The target is a DUF3601 domain-containing protein.

Target sequence: MQQNNFNDIRIDTGKKIKKIFGNKIRGIEYYDVVEEAGHWSFKIGFFAYDYFYVVFTYELDIIGFSIEVGNGRLISVMNTHNCYSNTDMEAYIRRIVEELELRIPDKYLQTRGWL

Starting antibody Fv, numbered sequentially along each chain: VH: EVQLQQSGAELVRAGSSVKMSCKASGYTFTDYAMNWVKQRPGQGLEWIGYIYPGLGITKYNEKFKGKTTLTVDKSSSTAYMQLRSLTSEDSAVYFCARPLDTEMLYTLAYWGQGTTLTVSS VL: DISMTQGTSSLSARLGDRVTISCRASQDVYDSLNWYQQKPDGTVSLLIYYGPSLQSGVPSRFSGSGSGTDYSLTISTLEQEDIATYFCQQHVNRPVTFGGGTKLEIK

The predicted pose of the binder on its target:
């Protein structure tokens, strides 16, 4: 992997999310960015399948995808502990696509042309 | 063609609430975020928040989270912004604005004409 | 929050002049920067988005340039209808923020 910095990680991850989800997502945004000594974190939010608001969290190399539910609480899409530095991000995001689709009725996906 | 028609000017007393509207036409209302932007006299533009009508999900600038409530009526393709506990600092022009396409949230290609709010003591 | 600074709040130029309006961000915005025009009647229009991209219907005399923290809007040949206030906006991070505006007048 080429030399990465924190901001490259953030922007590159957003691009991979857009690429892999394709037309299944709308509205990608970045927030809660912290760039202080010894503390590096950010979130990426997006609307998936017109069904979920999904949040990618990066904090000090630890990563995860969650669904935002009522009152802004986050529920993990996969109960795994991944590090950005050790993760094939494209493969990981494809797994997230599969996991999200398992939580959506097949008829809904078929009607929208996503199955 | 995309049009955003905002409600008329408001003159209200401090301490009260106001609700203004933004009626959308010429596109599928539920597919695009609707943003709201504040402009105080002689001041720049300040992002308030958006509502995504398809899911009813709102995201706010923290500065406005206790001040504002964004809602929609999907049947009339109308977005609403309510401001509460009004003070003179709320006197401003308020715009609704829609992104260029469904993939964007903040590249505001279409703007309403603005609603002027004047808060009197 | 990312602050956006337009170093000049007011600018006067002659018809036909090349005009450049600057915008500086408090941190790298990775070309997630837009320019808006607000006419004297209050009408707001998108001019330039994602750095140098020109919005449909905007005259080719408008261009955007820059990278990192420093961006510019250029009007190659100033025309009467370009009397307006110009705002930059970053959208790399929520909350999205605007510059304070540069009011352009013709002498």
């Amino acid at each position: 992997m080429q030399q990465n910095n924190f901001n490259d990680i953030r922007i590159d991850t957003g691009k991979k999310i857009k690429k892999i989800f394709g037309n299944k997502i709308r509205g990608i945004e970045y927030y809660d960015v912290v760039e202080e000594a010894g503390h590096w974190s950010f979130k990426i939010g997006f609307f998936a399948y017109d069904y979920f608001y999904v949040v990618f969290t990066y904090e000090l190399d630890i990563i995860g995808f969650s669904i935002e539910v009522g009152n802004g609480r986050l529920i993990s899409v996969m109960n795994t502990h991944n590090c950005y530095s050790n993760t094939d991000m494209e493969a990981y995001i494809r797994r997230i696509v599969e996991e999200l689709e398992l939580r959506i009725p097949d008829k809904y996906l078929q009607t929208r042309g996503w199955l | 063609e995309v049009q955003l028609q905002q409600s008329g000017a408001e003159l209200v007393r401090a301490g009260s609430s106001v609700k203004m509207s933004c009626k959308a036409s010429g596109y599928t209302f539920t597919d695009y975020a609707m943003n709201w932007v504040k402009q105080r006299p002689g001041q720049g533009l300040e992002w308030i928040g958006y509502i995504y009508p398809g899911l009813g999900i709102t995201k706010y600038n923290e500065k406005f989270k206790g001040k504002t409530t964004l809602t929609v009526d999907k049947s009339s393709s109308t977005a609403y912004m309510q401001l509460r506990s009004l003070t003179s600092e709320d006197s401003a022009v308020y715009f609704c604005a829609r992104p260029l396409d469904t993939e964007m949230l903040y590249t505001l290609a279409y703007w309403g004409q603005g609603t002027t709010l004047t808060v009197s003591s | 929050d990312i602050s956006m600074t337009q170093g000049t709040s007011s600018l006067s130029a002659r018809l036909g002049d090349r005009v450049t309006i600057s915008c500086r961000a408090s941190q790298d915005v990775y070309d997630s920067l837009n320019w808006y025009q607000q006419k004297p009647d209050g009408t707001v229009s998108l001019l330039i988005y994602y750095g140098p991209s020109l919005q449909s219907g905007v005259p080719s005399r408008f261009s955007g340039s820059g990278s990192g923290t420093d961006y510019s809007l250029t009007i190659s040949t100033l025309e009467q209808e370009d009397i307006a206030t110009y705002f930059c906006q970053q959208h790399v991070n929520r909350p999205v923020t605007f510059g304070g505006g540069t009011k352009l007048e013709i002498k």

All structures here are modelled, so every effect on binding is a prediction rather than a measurement.

## Mutant 1: heavy-chain T102S/M104S

Heavy-chain T102S/M104S, in CDR-H3, has a higher predicted affinity than the starting design. Ser102 rests against target Arg26 as threonine did and adds a backbone hydrogen bond to target Gly27. Ser104 grazes target Gly27 and Ile28, where methionine had no lasting contact.

Between them, heavy-chain Glu103 moves its backbone hydrogen bond from target Gly27 to Ile28. Smaller side chains may let the two loops pair more closely, outweighing losses such as the hydrogen bond from light-chain Asn93 to target Arg10. Neither replacement can be credited alone, and both carry forward.

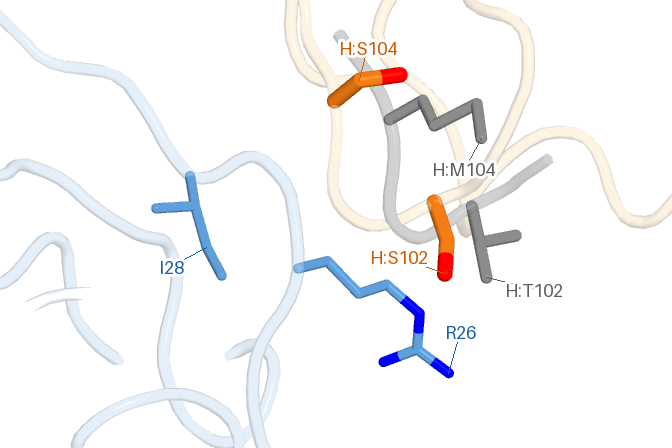
Heavy-chain T102S/M104S beside target Arg26 and Ile28, with old side chains gray, new ones orange and target residues blue. Throughout, dashed lines are the polar contacts of just the one model drawn; the description keeps to bonds found in a majority of the models.

## Mutant 2: heavy-chain Y52W/L55G, light-chain N93K

Relative to the best design so far, heavy-chain Y52W/L55G with light-chain N93K greatly weakens the modelled association. In CDR-H2, Trp52 keeps tyrosine's contacts with target Arg26 and Phe47 and hydrogen-bonds to Asp50. Gly55 offers only a backbone hydrogen bond to target Asp50, whereas leucine lay across Phe47, Asp50, Tyr51 and Phe52.

In CDR-L3, Lys93 gives up asparagine's hydrogen bonds to the backbone of target Asp32 and Val33. Either this loss or the uncovering of the aromatic patch could be responsible.

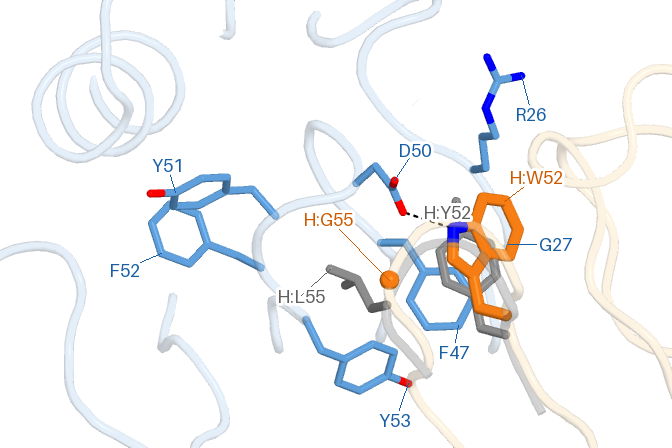
Heavy-chain Y52W/L55G near target Arg26, Phe47, Asp50, Tyr51 and Phe52.

## Mutant 3: heavy-chain Y50E/L55F

In silico, heavy-chain Y50E/L55F should lower affinity sharply. Tyr50 had hydrogen-bonded to target Glu29 and shared the surface of target Phe47 with Leu55. The mutant cannot be placed reliably on the target, so its contacts are unknown. Repulsion between the new glutamate and target Glu29 is plausible, as is crowding by the phenylalanine.

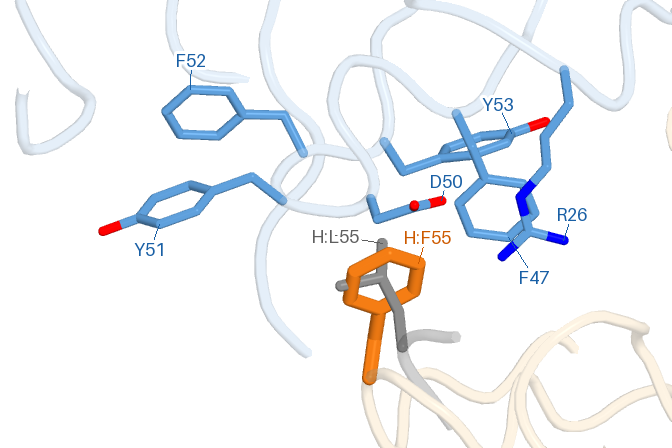
Heavy-chain L55F with target Phe47, Asp50, Tyr51, Phe52 and Tyr53.

## Mutant 4: heavy-chain S102D

The predicted affinity of heavy-chain S102D seems about the same as that of the best design so far. Aspartate retains serine's contacts with target Arg26 and Gly27 and adds a salt bridge to Arg26. Meanwhile, heavy-chain Tyr52 loses contact with that arginine, and heavy-chain Leu55 with target Phe52, which may cancel the gain. Ser102 stays.

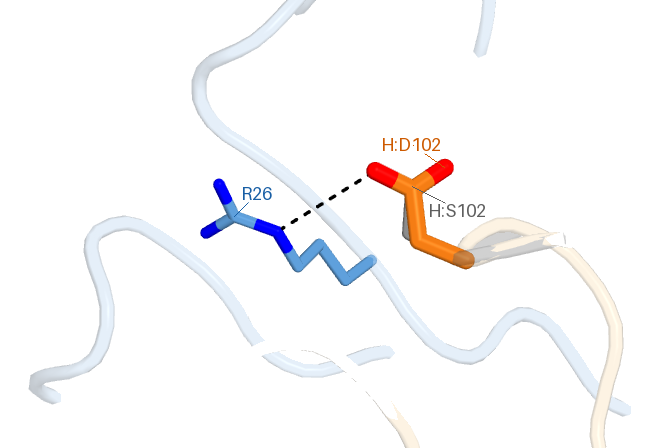
Heavy-chain S102D beside target Arg26.

## Mutant 5: heavy-chain L105F

Compared with the best design so far, heavy-chain L105F weakens the computed association. Leucine at this CDR-H3 position sits against target Gly27 and Glu29. Phenylalanine keeps Gly27 but leaves Glu29 for Arg26 and Phe47. Heavy-chain Tyr52 loses touch with target Arg26, and heavy-chain Glu103 loses its backbone bond to target Ile28, suggesting that the ring displaces its neighbours.

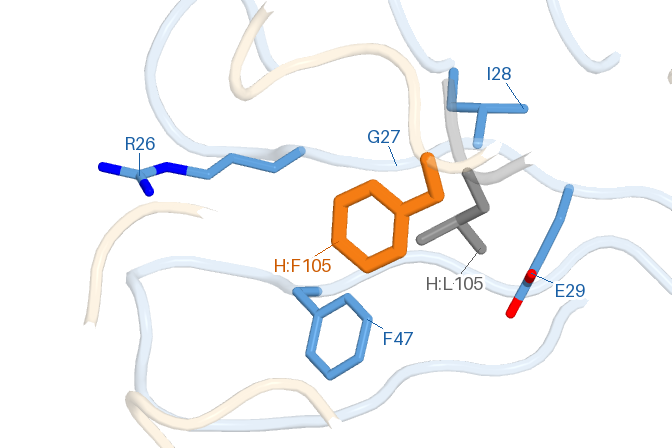
Heavy-chain L105F among target Arg26, Gly27, Ile28, Glu29 and Phe47.

## Mutant 6: heavy-chain G54P

Heavy-chain G54P is expected to raise affinity for the target. Glycine only brushes target Asp50, while the proline ring settles against it. Proline also restricts the backbone and may hold CDR-H2 in a suitable shape. The gain comes despite heavy-chain Leu55 losing contact with target Phe52, and Pro54 carries forward.

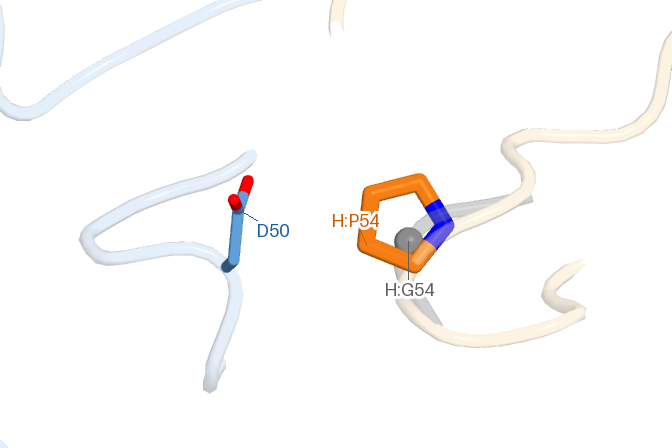
Heavy-chain G54P beside target Asp50.

## Mutant 7: heavy-chain L105P

Heavy-chain L105P has a lower modelled affinity than the best design so far. Proline meets target Gly27 and Glu29 just as leucine does, and heavy-chain Glu103 even gains contact with target Lys18. The contacts do not explain the decline, though proline may constrain CDR-H3 unfavorably. Leucine stays.

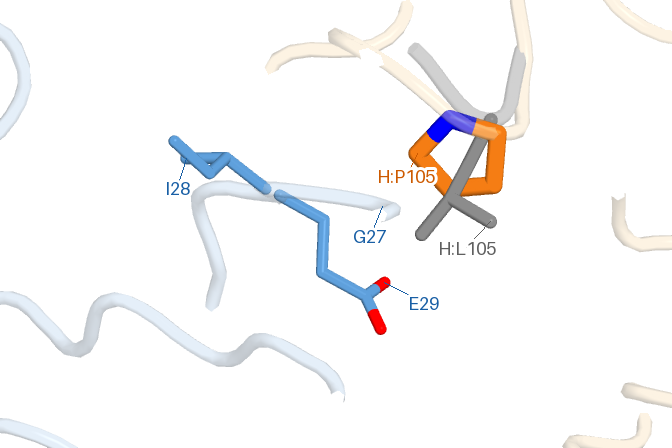
Heavy-chain L105P next to target Gly27, Ile28 and Glu29.

## Mutant 8: heavy-chain G56D

Relative to the best design so far, heavy-chain G56D leaves the predicted association essentially unchanged. Neither glycine nor aspartate at this CDR-H2 position engages the target consistently, which probably explains the tolerance. Heavy-chain Leu55 regains target Phe52 to no evident benefit, and the replacement is not kept.

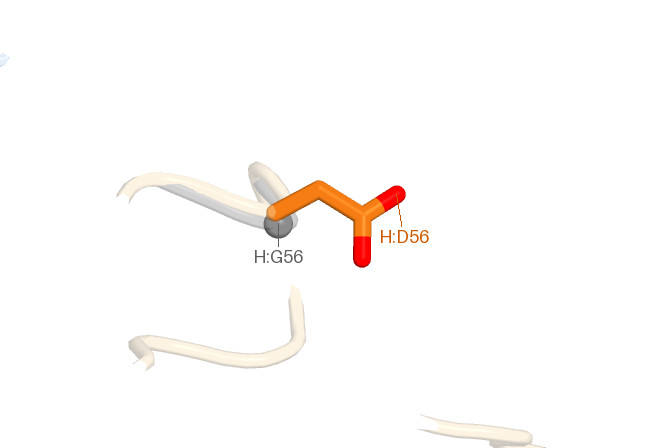
Heavy-chain G56D, with no target residue near enough to show.

## Mutant 9: heavy-chain Y52K/P54S, light-chain R94E

In silico, heavy-chain Y52K/P54S with light-chain R94E should lower affinity greatly. The antibody adopts a different pose. Tyr52 had engaged target Arg26, Phe47 and Asp50, but Lys52 merely skims Tyr31. Ser54 meets target Asn71, where proline met Asp50.

Light-chain Arg94 had formed a salt bridge with target Glu29, leaned on Tyr31 and hydrogen-bonded to Tyr53. Glu94 instead lies near the like charge of target Asp32. With the whole pose altered, the cost cannot be divided among the replacements.

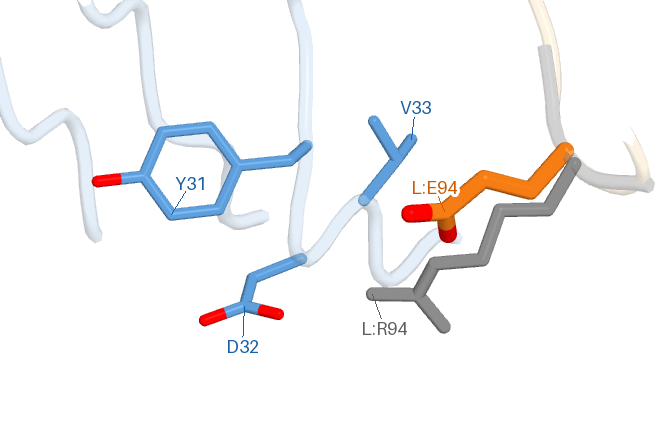
Light-chain R94E near target Tyr31, Asp32 and Val33, with the old binder overlaid on the new pose.

## Mutant 10: light-chain R94E

With light-chain R94E alone, computed affinity is far below that of the best design so far. Arginine's contacts with target Glu29, Tyr31 and Tyr53 vanish, and glutamate finds no stable partner. Heavy-chain Tyr50 also loses its hydrogen bond to target Glu29, and heavy-chain Lys59 parts from target Tyr53 and Glu68. Reversing this charge opposite an acidic surface appears sufficient to disrupt contacts from both chains.

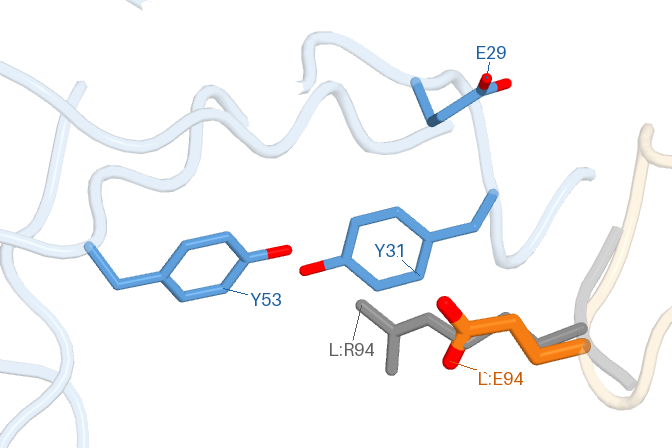
Light-chain R94E with target Glu29, Tyr31 and Tyr53.

## Mutant 11: heavy-chain S102N

Against the best design so far, heavy-chain S102N does not appreciably alter the modelled association. Asparagine reproduces serine's contact with target Arg26 and its backbone bond to Gly27. Serine, aspartate and asparagine fare alike, so the backbone pairing probably matters more than the choice among them. Serine is retained.

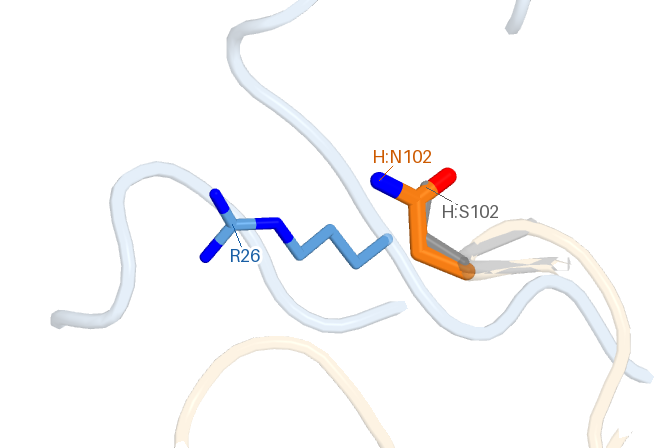
Heavy-chain S102N beside target Arg26.

## Mutant 12: heavy-chain E103D/L105I, light-chain Q55A

Heavy-chain E103D/L105I with light-chain Q55A is predicted to raise affinity. Asp103 keeps glutamate's backbone bond to target Ile28 and adds a salt bridge to Lys18, on a target helix. Ile105 preserves leucine's contacts with target Gly27 and Glu29. Light-chain position 55, in CDR-L2, has no persistent contact before or after.

Nearby, heavy-chain Tyr50 closes against target Glu29, and heavy-chain Leu55 reaches target Phe52. The salt bridge is an attractive explanation, but no mutant isolates it. All three replacements carry forward.

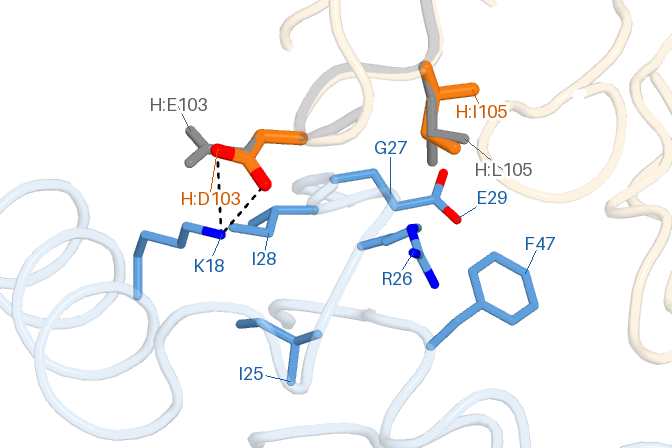
Heavy-chain E103D/L105I near target Lys18, Gly27, Ile28 and Glu29.

## Mutant 13: heavy-chain Y106R, light-chain R94K

Heavy-chain Y106R with light-chain R94K shows lower predicted affinity than the best design so far. In CDR-H3, Arg106 exchanges tyrosine's hydrogen bond to target Glu29 for a salt bridge. Lys94 keeps arginine's salt bridge to the same glutamate and its contact with target Tyr31, but lacks the hydrogen bond to Tyr53.

More positive charge around target Glu29 is apparently not enough, and shape and hydrogen bonding may matter as well. Either replacement could be responsible, and neither is kept.

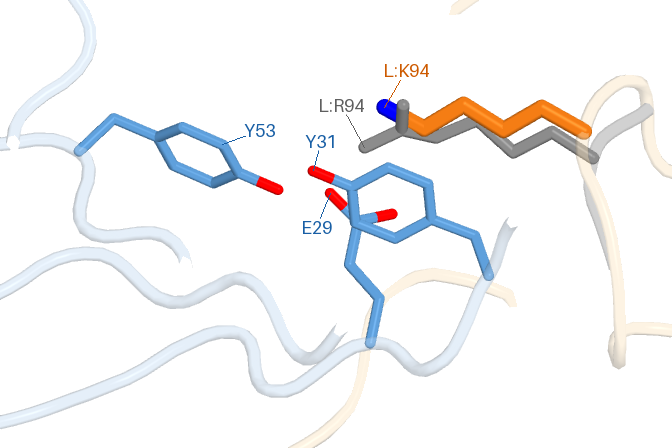
Light-chain R94K with target Glu29, Tyr31 and Tyr53.

## Mutant 14: heavy-chain D31S/P54Y/D103L

Relative to the best design so far, heavy-chain D31S/P54Y/D103L leaves the computed association about the same. Ser31, in CDR-H1, still touches target Arg26 but forfeits aspartate's salt bridge. Tyr54 keeps proline's contact with target Asp50 and adds a hydrogen bond to Arg112.

Leu103 trades the salt bridge with target Lys18 for contact with Ile25, Arg26 and Ile28, preserving the backbone bond. Heavy-chain Leu55 slips off target Phe47 and Phe52. Gains and losses may balance, and the replacements are not adopted.

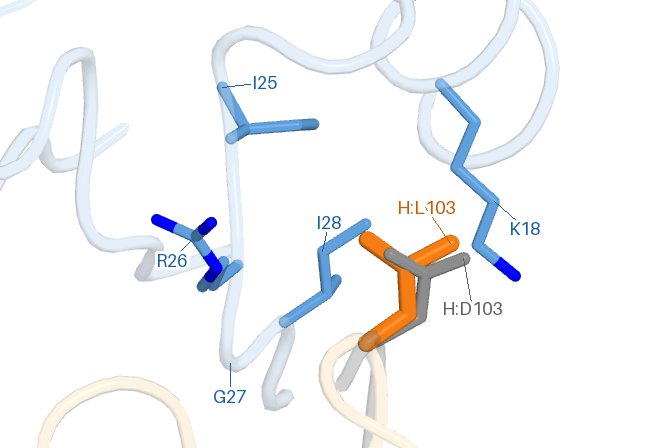
Heavy-chain D103L among target Lys18, Ile25, Arg26 and Ile28.

## The best design

Mutant 12 is the best overall, with far stronger predicted binding than the starting design and a confidently modelled interface. It carries heavy-chain G54P/T102S/E103D/M104S/L105I and light-chain Q55A.

Final sequence: VH: EVQLQQSGAELVRAGSSVKMSCKASGYTFTDYAMNWVKQRPGQGLEWIGYIYPPLGITKYNEKFKGKTTLTVDKSSSTAYMQLRSLTSEDSAVYFCARPLDSDSIYTLAYWGQGTTLTVSS VL: DISMTQGTSSLSARLGDRVTISCRASQDVYDSLNWYQQKPDGTVSLLIYYGPSLASGVPSRFSGSGSGTDYSLTISTLEQEDIATYFCQQHVNRPVTFGGGTKLEIK

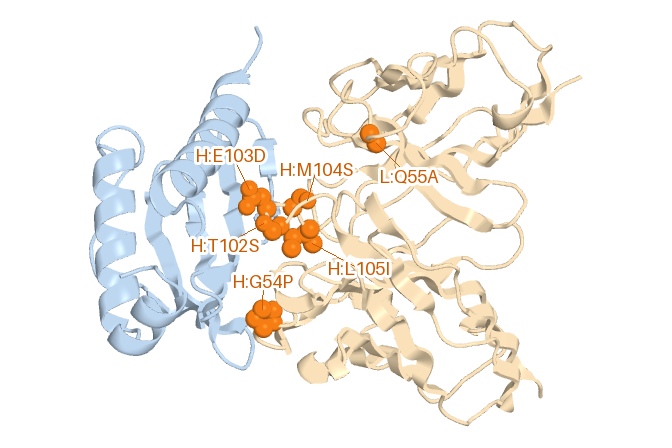
The final complex, with the target pale blue, the binder pale orange and side chains that differ from the start as orange spheres.

## What this target wants

Around target Glu29, Tyr31 and Tyr53, the predictions favor light-chain Arg94, supported by hydrogen-bonding tyrosines at heavy-chain 50 and 106. Heavy-chain Lys59 pairs with target Glu68 and heavy-chain Asp31 with target Arg26, though neither is tested alone.

Along target Arg26 to Ile28, they favor backbone pairing with CDR-H3. That means small polar residues at heavy-chain 102 and 104 and a branched aliphatic one at 105. Heavy-chain Asp103 reaches target Lys18, although leucine there is tolerated in combination.

Over target Phe47 and Asp50, they favor proline at heavy-chain 54, alongside aromatic Tyr52 and hydrophobic Leu55.

The predictions argue most directly against glutamate at light-chain 94 and phenylalanine or proline at heavy-chain 105. Replacing heavy-chain Tyr50, Tyr52, Leu55 or Tyr106, or light-chain Asn93, also looks risky, though that evidence comes only from combined replacements. An added salt bridge need not improve predicted affinity when existing contacts are lost with it.